# Varying a nanobody against MalK

The surface that this nanobody covered on MalK, the ATP-binding subunit of the bacterial maltose transporter, combined an exposed strand edge, a largely hydrophobic patch between strands and helices, and a loop with acidic side chains nearby. All structures and binding effects here were computed rather than measured, and the predictions may be mistaken.

Target sequence: MQMRTEIRSLHLRLKTTTVYVTHDQIEAMTMADRIVVMRDGHIAQAGAPLDLYDRPANTFVAGFIGSPAMNLIEGVGEGASVAAGGLRLPAMGASEGRKVIYGIRPEHLQLGASAEAPGLDAVVKVVEPTGSETHLVTEAGGREVVAVSRERVAVRPGDRVRLQADPVRAHLFDAGTGERIN

Starting nanobody: QVQLQESGGGLVQAGGSLRLSCTTSGFLSSNGRISWFRQAPGEEREFVGEIQIQSGITRYADSVKGRFTISRDNAKNTFYLQMNSLKTEDTAVYYCARTRLEFSGAIFSVKYDPWGQGTQVTVSS

This is the structural model for those sequences.
């Protein structure tokens, strides 16, 4: 009863004329002009599908939207980077001393970064070819970091690799609230 | 098919500690979460905390913040709920559940499926 009333109210607020049930995130993202992500009966974020992908409002949405999920790493801001377990993660707006969660999508990490660019030293744990992409599960600074390459990669479990993240692609969230800060 | 089994419950004195385990079998999507709930007699299940499977980022109910910690052992496909500074009001059956996103038109909502069978925690004064 209460859940259906909340859903009805959301459809009116979204001004959508079509409701489809699916278990496929890609299908859902392509069918709707606007979507609503619910958390415990409350709106976590609402907007156009690409806005939720490009600018998740909080770590809840960031962790659910996209496959594989966004890499989320707890750390402390240092201005132009986030410090996390020996890693320095390039980001803009990570105020000095602020406890944050750094986010970077797996498809925005590049394998084999040049020695001239900042990068994360990582050890490959799993190599998962998925057809058009290769998913690399790595460990960096004691944390799991997933990267996606659309090119064939000649890496194997145990290999040491360098991952590069563009600071413009970095997402920052407040560690206490999980809300976006950049 | 994913299955979950809780263990580690028991009787403990107030102020004590207990560690629960949620052993998983089957494939767990990296987008998912493992959530802990508890249910005291005559009450509805209450959220305790959760961990994102890929990131390890955790979230806790206010009633347990600072006392409970959720963690994962990748080698054993097991998630832990470490409960410290236990209080008598923590007495309940504790459940773990996998979360996944269900898509109903424009609404993306969390579903808890499957659930474990539960493990009893009793905190005596």
């Amino acid at each position: 009863m209460q859940m259906r009333t909340e859903i009805r109210s959301l459809h009116l607020r979204l001004k959508t004329t079509t409701v489809y049930v699916t278990h496929d995130q890609i299908e859902a993202m392509t069918m709707a002009d606007r979507i609503v992500v619910m958390r415990d009966g409350h709106i976590a974020q609402a907007g156009a599908p690409l806005d939720l992908y490009d600018r998740p409002a909080n770590t809840f949405v960031a962790g659910f939207i996209g496959s594989p999920a966004m890499n989320l790493i707890e750390g402390v801001g240092e201005g132009a980077s986030v410090a996390a377990g020996g890693l320095r993660l390039p980001a803009m707006g990570a105020s000095e001393g602020r406890k944050v969660i750094y986010g970077i999508r797996p498809e925005h990490l590049q394998l084999g970064a040049s020695a001239e660019a900042p990068g994360l030293d990582a050890v490959v744990k799993v190599v998962e070819p998925t057809g058009s992409e290769t998913h690399l599960v790595t460990e960096a600074g004691g944390r799991e970091v997933v990267a996606v390459s659309r090119e064939r990669v000649a890496v194997r479990p145990g290999d040491r690799v360098r991952l590069q993240a563009d600071p413009v692609r970095a997402h920052l969230f407040d560690a206490g609230t999980g809300e976006r800060i950049n | 098919q994913v299955q979950l089994q809780e263990s580690g419950g028991g009787l403990v004195q107030a102020g004590g500690s207990l560690r629960l385990s949620c052993t998983t079998s089957g494939f767990l999507s990296s987008n998912g979460r493992i959530s802990w709930f508890r249910q005291a007699p005559g009450e509805e299940r209450e959220f305790v905390g959760e961990i994102q499977i890929q990131s390890g980022i955790t979230r806790y109910a206010d009633s347990v913040k600072g006392r409970f910690t959720i963690s994962r052992d990748n080698a054993k496909n097991t998630f832990y709920l470490q409960m410290n500074s236990l209080k008598t009001e923590d007495t309940a059956v504790y459940y773990c559940a996998r979360t996944r996103l269900e898509f109903s038109g424009a609404i993306f909502s969390v579903k808890y499926d499957p659930w474990g069978q539960g493990t009893q925690v009793t905190v005596s004064s």

Residues are numbered sequentially along each chain, without an antibody numbering scheme. In the starting model, the binder's CDR3 loop paired with the strand edge and covered the hydrophobic patch, while CDR1 and CDR2 met the target loop around A69. Each step was compared with the working design, the best variant up to that point.

## S to R at position 30

Relative to the starting design, S to R at position 30 made the nanobody a better predicted binder of MalK. In CDR1, the serine had only grazed target P68 and A69. The longer, positively charged arginine formed a salt bridge with target E144, which probably explained the gain. This variant became the working design.

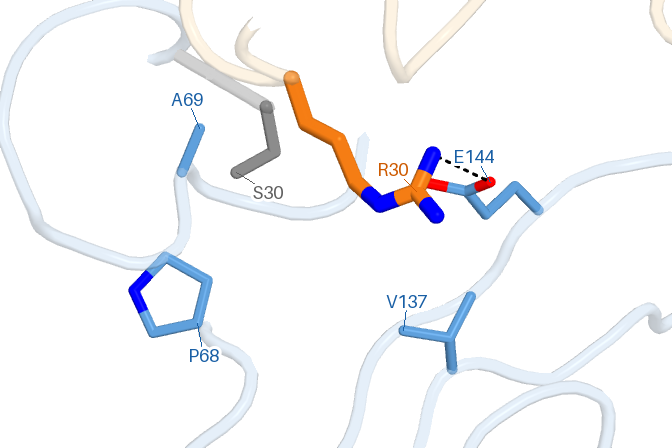
S to R at position 30, with the old side chain in gray, the new one in orange, and target P68, A69, V137 and E144 in blue. Only one of the repeated predictions is pictured each time, with dashes for its possible hydrogen bonds; the text counts only contacts that most of the models share.

## F to E at position 103 and F to I at position 108

The variant with F to E at position 103 and F to I at position 108 was predicted to bind far worse. In CDR3, F103 had rested against target D24, Q25 and A28, whereas glutamate found no lasting partner. F108 had contacted target A28, M29, I35, V37 and I65. Isoleucine kept the backbone hydrogen bonds to target V36 and M38 but packed only against I35.

The binder also shifted, and its Q54 lost a hydrogen bond to target N71. Loss of aromatic packing was a likely cause, though neither change could be blamed separately. Both were discarded.

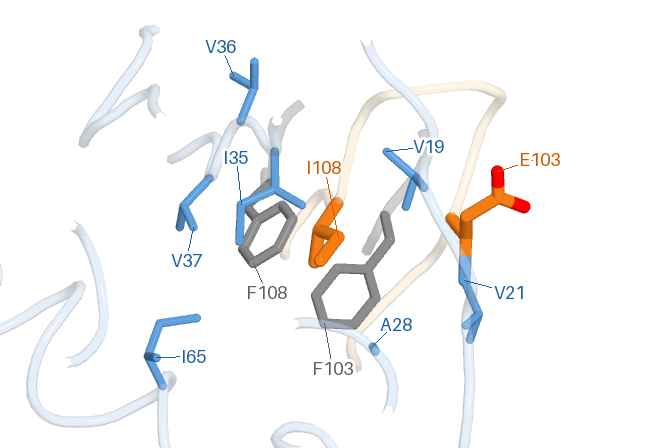
F to E at position 103 and F to I at position 108, with target V21, A28, I35, V37 and I65.

## Q to R at position 54

With Q to R at position 54, interaction with MalK was predicted to be disfavoured. This CDR2 glutamine had hydrogen-bonded to target N71 and the backbone of A69. Arginine kept the A69 bond, exchanged N71 for the M70 backbone, and reached E144 and V146. Meanwhile, binder R59 lost its contact with target R39 and a salt bridge to D40. The new contacts apparently did not repay these losses, and glutamine stayed.

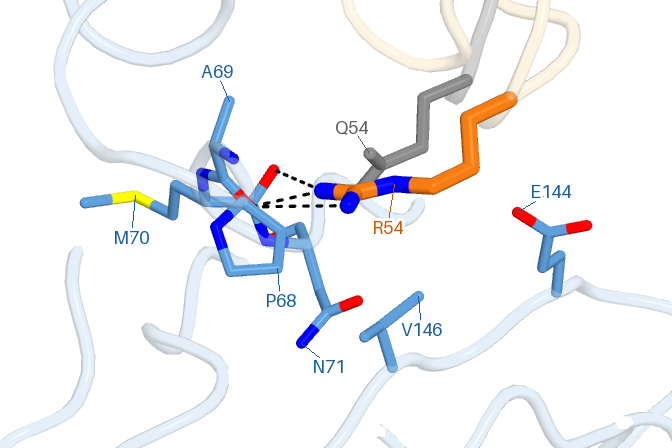
Q to R at position 54, with target A69, M70, N71, E144 and V146.

## L to W at position 101

Compared with the working design, L to W at position 101 gave a poorer predicted binder. The CDR3 leucine had lain against target F64. Tryptophan preserved that contact, added target H23, D24 and Q25, and made a backbone hydrogen bond to H23. Binder F108 gained contact with target F64, but binder F103 lost target D24. The large indole may have competed with F103 for space, and the change was dropped.

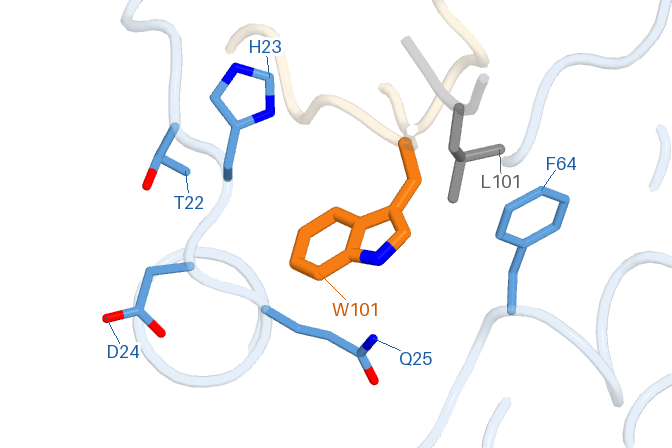
L to W at position 101, with target H23, D24, Q25 and F64.

## S to K at position 55 and I to V at position 57

The variant combining S to K at position 55 with I to V at position 57 was expected to bind much worse. In CDR2, S55 had touched target L72, and I57 had met E74 and I101. The variant could not be placed reliably on MalK, so its contacts offered no explanation. Lysine may have been too long or valine too short, and neither was kept.

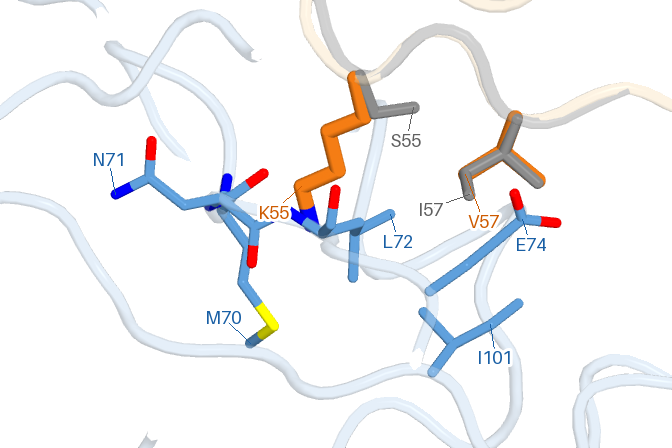
S to K at position 55 and I to V at position 57, laid onto the earlier design's pose beside target L72, E74 and I101.

## I to F at position 107

After I to F at position 107, the modelled interaction was less favourable. The CDR3 isoleucine had only brushed target V36 and M38, while phenylalanine packed against both, along with I7, L10 and H11. These added contacts did not explain the decline: touching more of a target need not improve a design. Isoleucine was retained.

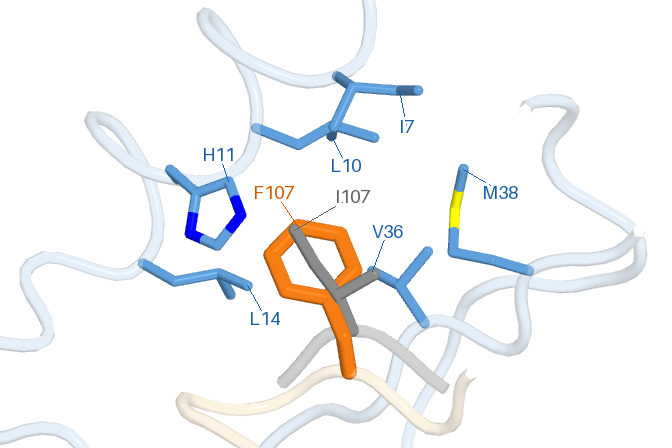
I to F at position 107, with target I7, L10, H11, V36 and M38.

## T to W at position 99

Changing T to W at position 99 made the nanobody a far poorer predicted binder than the working design. This CDR3 threonine had made only glancing contact with target F64. With tryptophan, no dependable binding arrangement emerged. The position may have lacked room for so large a ring, and threonine stayed.

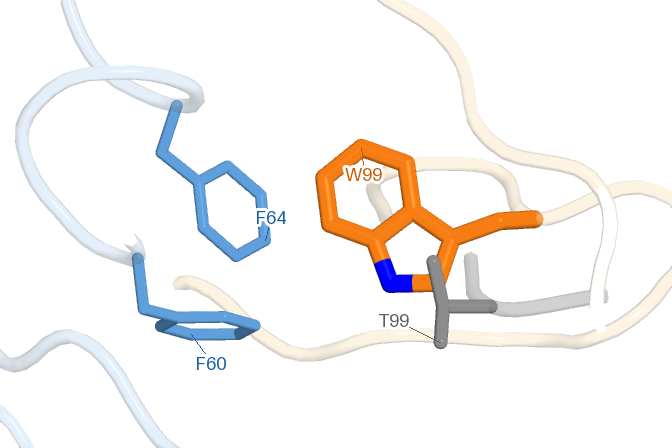
T to W at position 99, with target F60 and F64.

## R to H at position 30 and N to M at position 31

The variant with R to H at position 30 and N to M at position 31 was computed to bind far worse. R30 had paired with target E144, while N31 had touched A69 and hydrogen-bonded to the target backbone at F64 and G66. The variant's placement was uncertain. Histidine is mostly uncharged and methionine lacks asparagine's amide, so either could have removed a polar anchor of CDR1. Both were set aside.

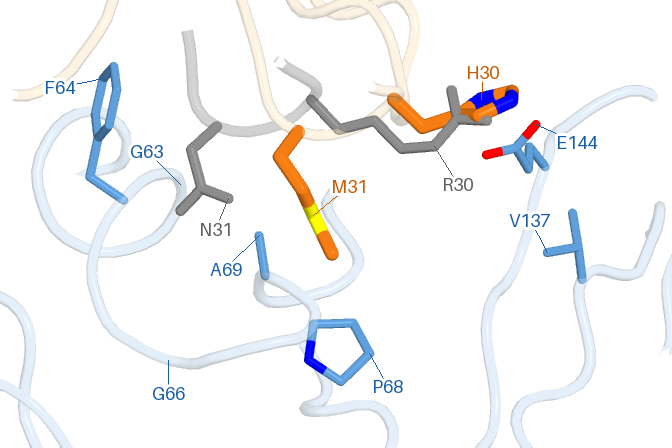
R to H at position 30 and N to M at position 31, with target F64, G66, A69 and E144.

## Q to R at position 54 and F to L at position 108

With Q to R at position 54 and F to L at position 108, interaction was predicted to be strongly disfavoured. Arginine repeated its earlier exchange of contacts. Leucine held the backbone bonds to target V36 and M38, but of the ring's packing partners it kept only V37. Binder F103 traded target D24 for I35, and binder Q52 gained a bond to the target T59 backbone.

Because R54 alone had cost less, losing the ring at 108 probably deepened the decline. The working design was unchanged.

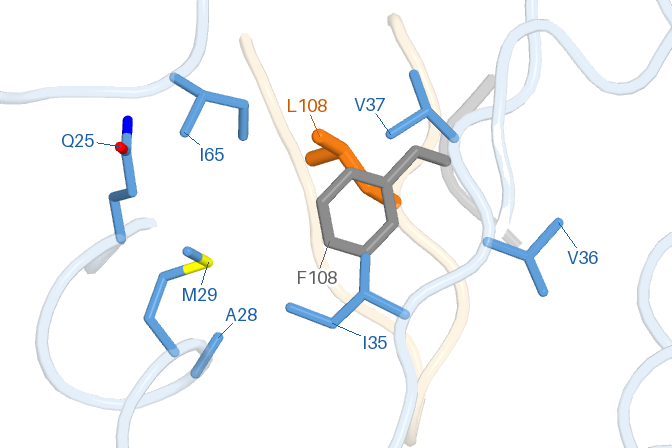
F to L at position 108, with target A28, M29, I35, V37 and I65.

## I to L at position 57

Relative to the working design, I to L at position 57 produced a better predicted binder. Leucine kept isoleucine's contacts with target E74 and I101 and added L72. Binder Q54 also settled against target A69, although binder R59 lost its packing with target R39. Since the two side chains are equal in size, leucine's branching presumably suited this surface better. The change was carried forward.

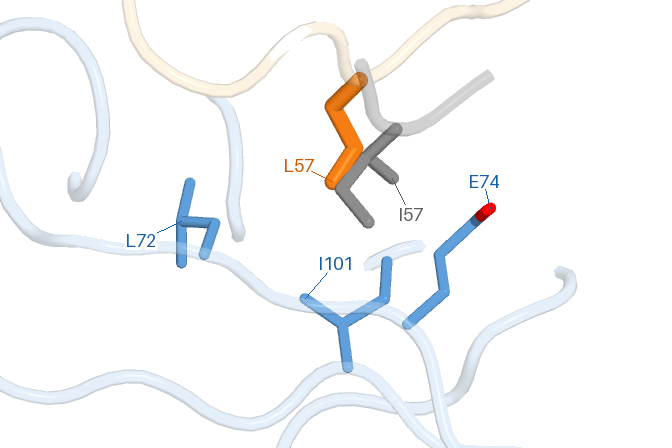
I to L at position 57, with target L72, E74 and I101.

## R to A at position 33 and F to Y at position 108

The variant with R to A at position 33 and F to Y at position 108 was predicted to bind better. In CDR1, alanine gave up arginine's packing and hydrogen bond with target F60 but still touched F64. Tyrosine preserved the phenylalanine's contacts and added hydrogen bonds to the target backbone at A28 and M29. Binder G32 and Q52 gained bonds to the backbone of target G63 and T59, respectively, and binder R59 again met target R39.

The added hydroxyl, the smaller residue at 33, or both could have been responsible. Both entered the working design.

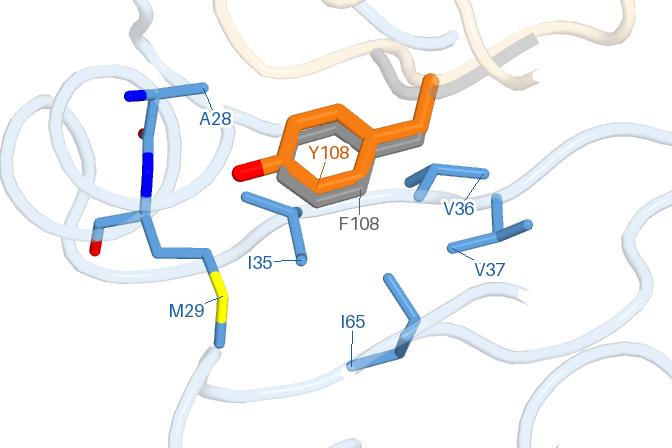
F to Y at position 108, with target A28, M29, I35, V37 and I65.

## R to D at position 30

With R to D at position 30, the computed interaction was much less favourable. Arginine had lain against target V137 and formed the salt bridge to E144. The aspartate variant had no trustworthy placement, plausibly because a negative charge now faced an acidic patch. Arginine remained.

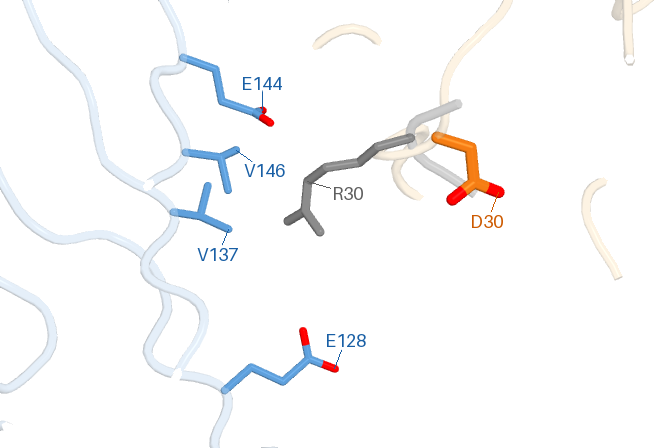
R to D at position 30, with target E128, V137, E144 and V146.

## Q to T at position 54

Changing Q to T at position 54 made the nanobody a better predicted binder than the working design. Threonine lost the bond to target N71 but still packed against A69 and bonded to its backbone. Binder R30 gained contact with target P68 and a backbone bond to A69, and binder framework residue N74 bonded to target E144. The shorter side chain may have let its neighbours approach more closely. The change was adopted.

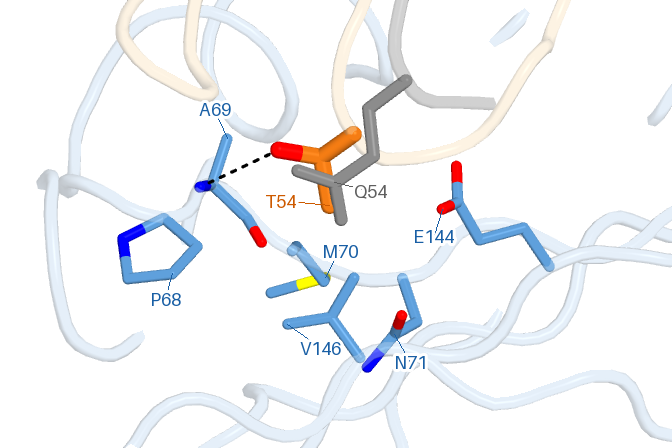
Q to T at position 54, with target P68, A69, N71 and E144.

## T to V at position 99 and F to N at position 103

The variant with T to V at position 99 and F to N at position 103 was expected to bind far worse. Valine touched target F64 as threonine had. F103 had covered target T22 through Q25 and A28, with a backbone bond to T22, whereas asparagine made no stable contact. Binder R30 and T54 also lost contacts around target A69, though binder N31 regained its bond to target F64. The missing ring was the likelier cause, but it was not tested alone. Neither change was kept.

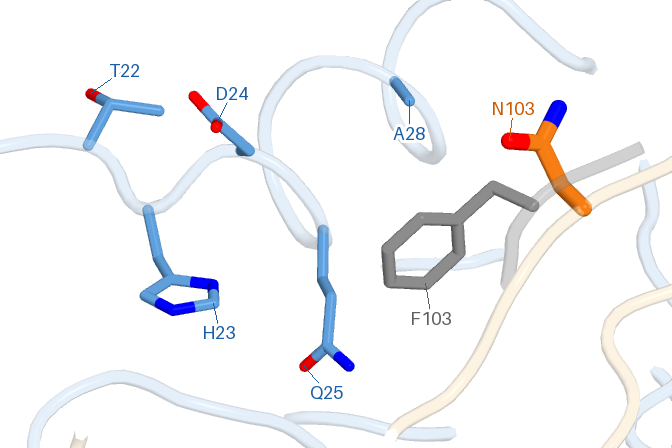
F to N at position 103, with target T22, H23, D24, Q25 and A28.

## T to F at position 54

With T to F at position 54, interaction was predicted to be strongly disfavoured. Phenylalanine spread across target A69, M70, N71, E144 and V146 but lacked threonine's hydrogen bond to A69. The contacts that binder R30 and N74 had gained alongside threonine disappeared. Binder N31 bonded to target F64 and binder S104 met target V21, apparently without compensating. Like arginine here, the ring may have crowded the region around E144, and threonine was retained.

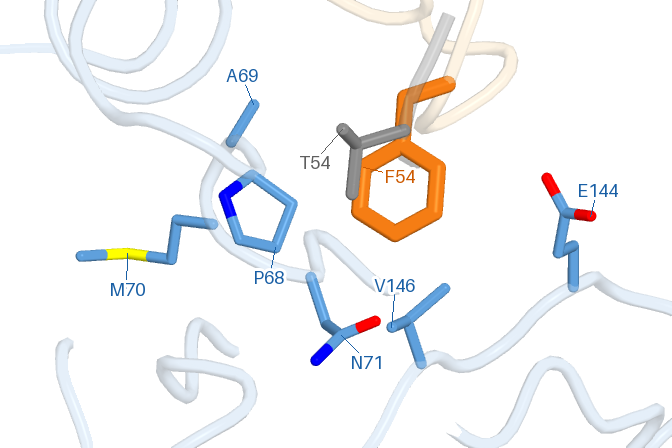
T to F at position 54, with target A69, M70, N71, E144 and V146.

## The resulting design

The best design carried R30, A33, T54, L57 and Y108, and was predicted to bind far better than the start, with a confidently modelled interface.

Its sequence: QVQLQESGGGLVQAGGSLRLSCTTSGFLSRNGAISWFRQAPGEEREFVGEIQITSGLTRYADSVKGRFTISRDNAKNTFYLQMNSLKTEDTAVYYCARTRLEFSGAIYSVKYDPWGQGTQVTVSS

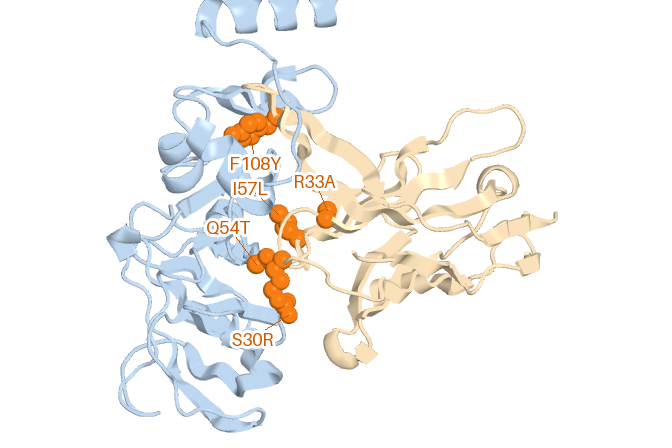
The whole complex, with MalK in pale blue, the nanobody in pale orange, and side chains that differ from the start as orange spheres.

## What MalK asked of a binder

In CDR3, the predictions favoured backbone pairing with target V36 and M38, supported by aromatic rings at binder positions 103 and 108. Phenylalanine suited 103. Tyrosine at 108, tested together with alanine at 33, combined hydrophobic packing with hydrogen bonds to the target backbone. In the other loops, they favoured arginine at 30 facing target E128 and E144, a small hydrogen-bonding residue at 54 beside target A69, and leucine at 57 against target E74 and I101.

The predictions argued against a negative charge at binder position 30, long or bulky side chains at 54, and large aromatic replacements at 99, 101 and 107. Paired changes that removed either CDR3 anchor ring, replaced R30 and N31, or introduced K55 with V57 also fared badly. Added bulk often made more contacts, yet the favoured designs were those whose side chains appeared to match the space and polarity available.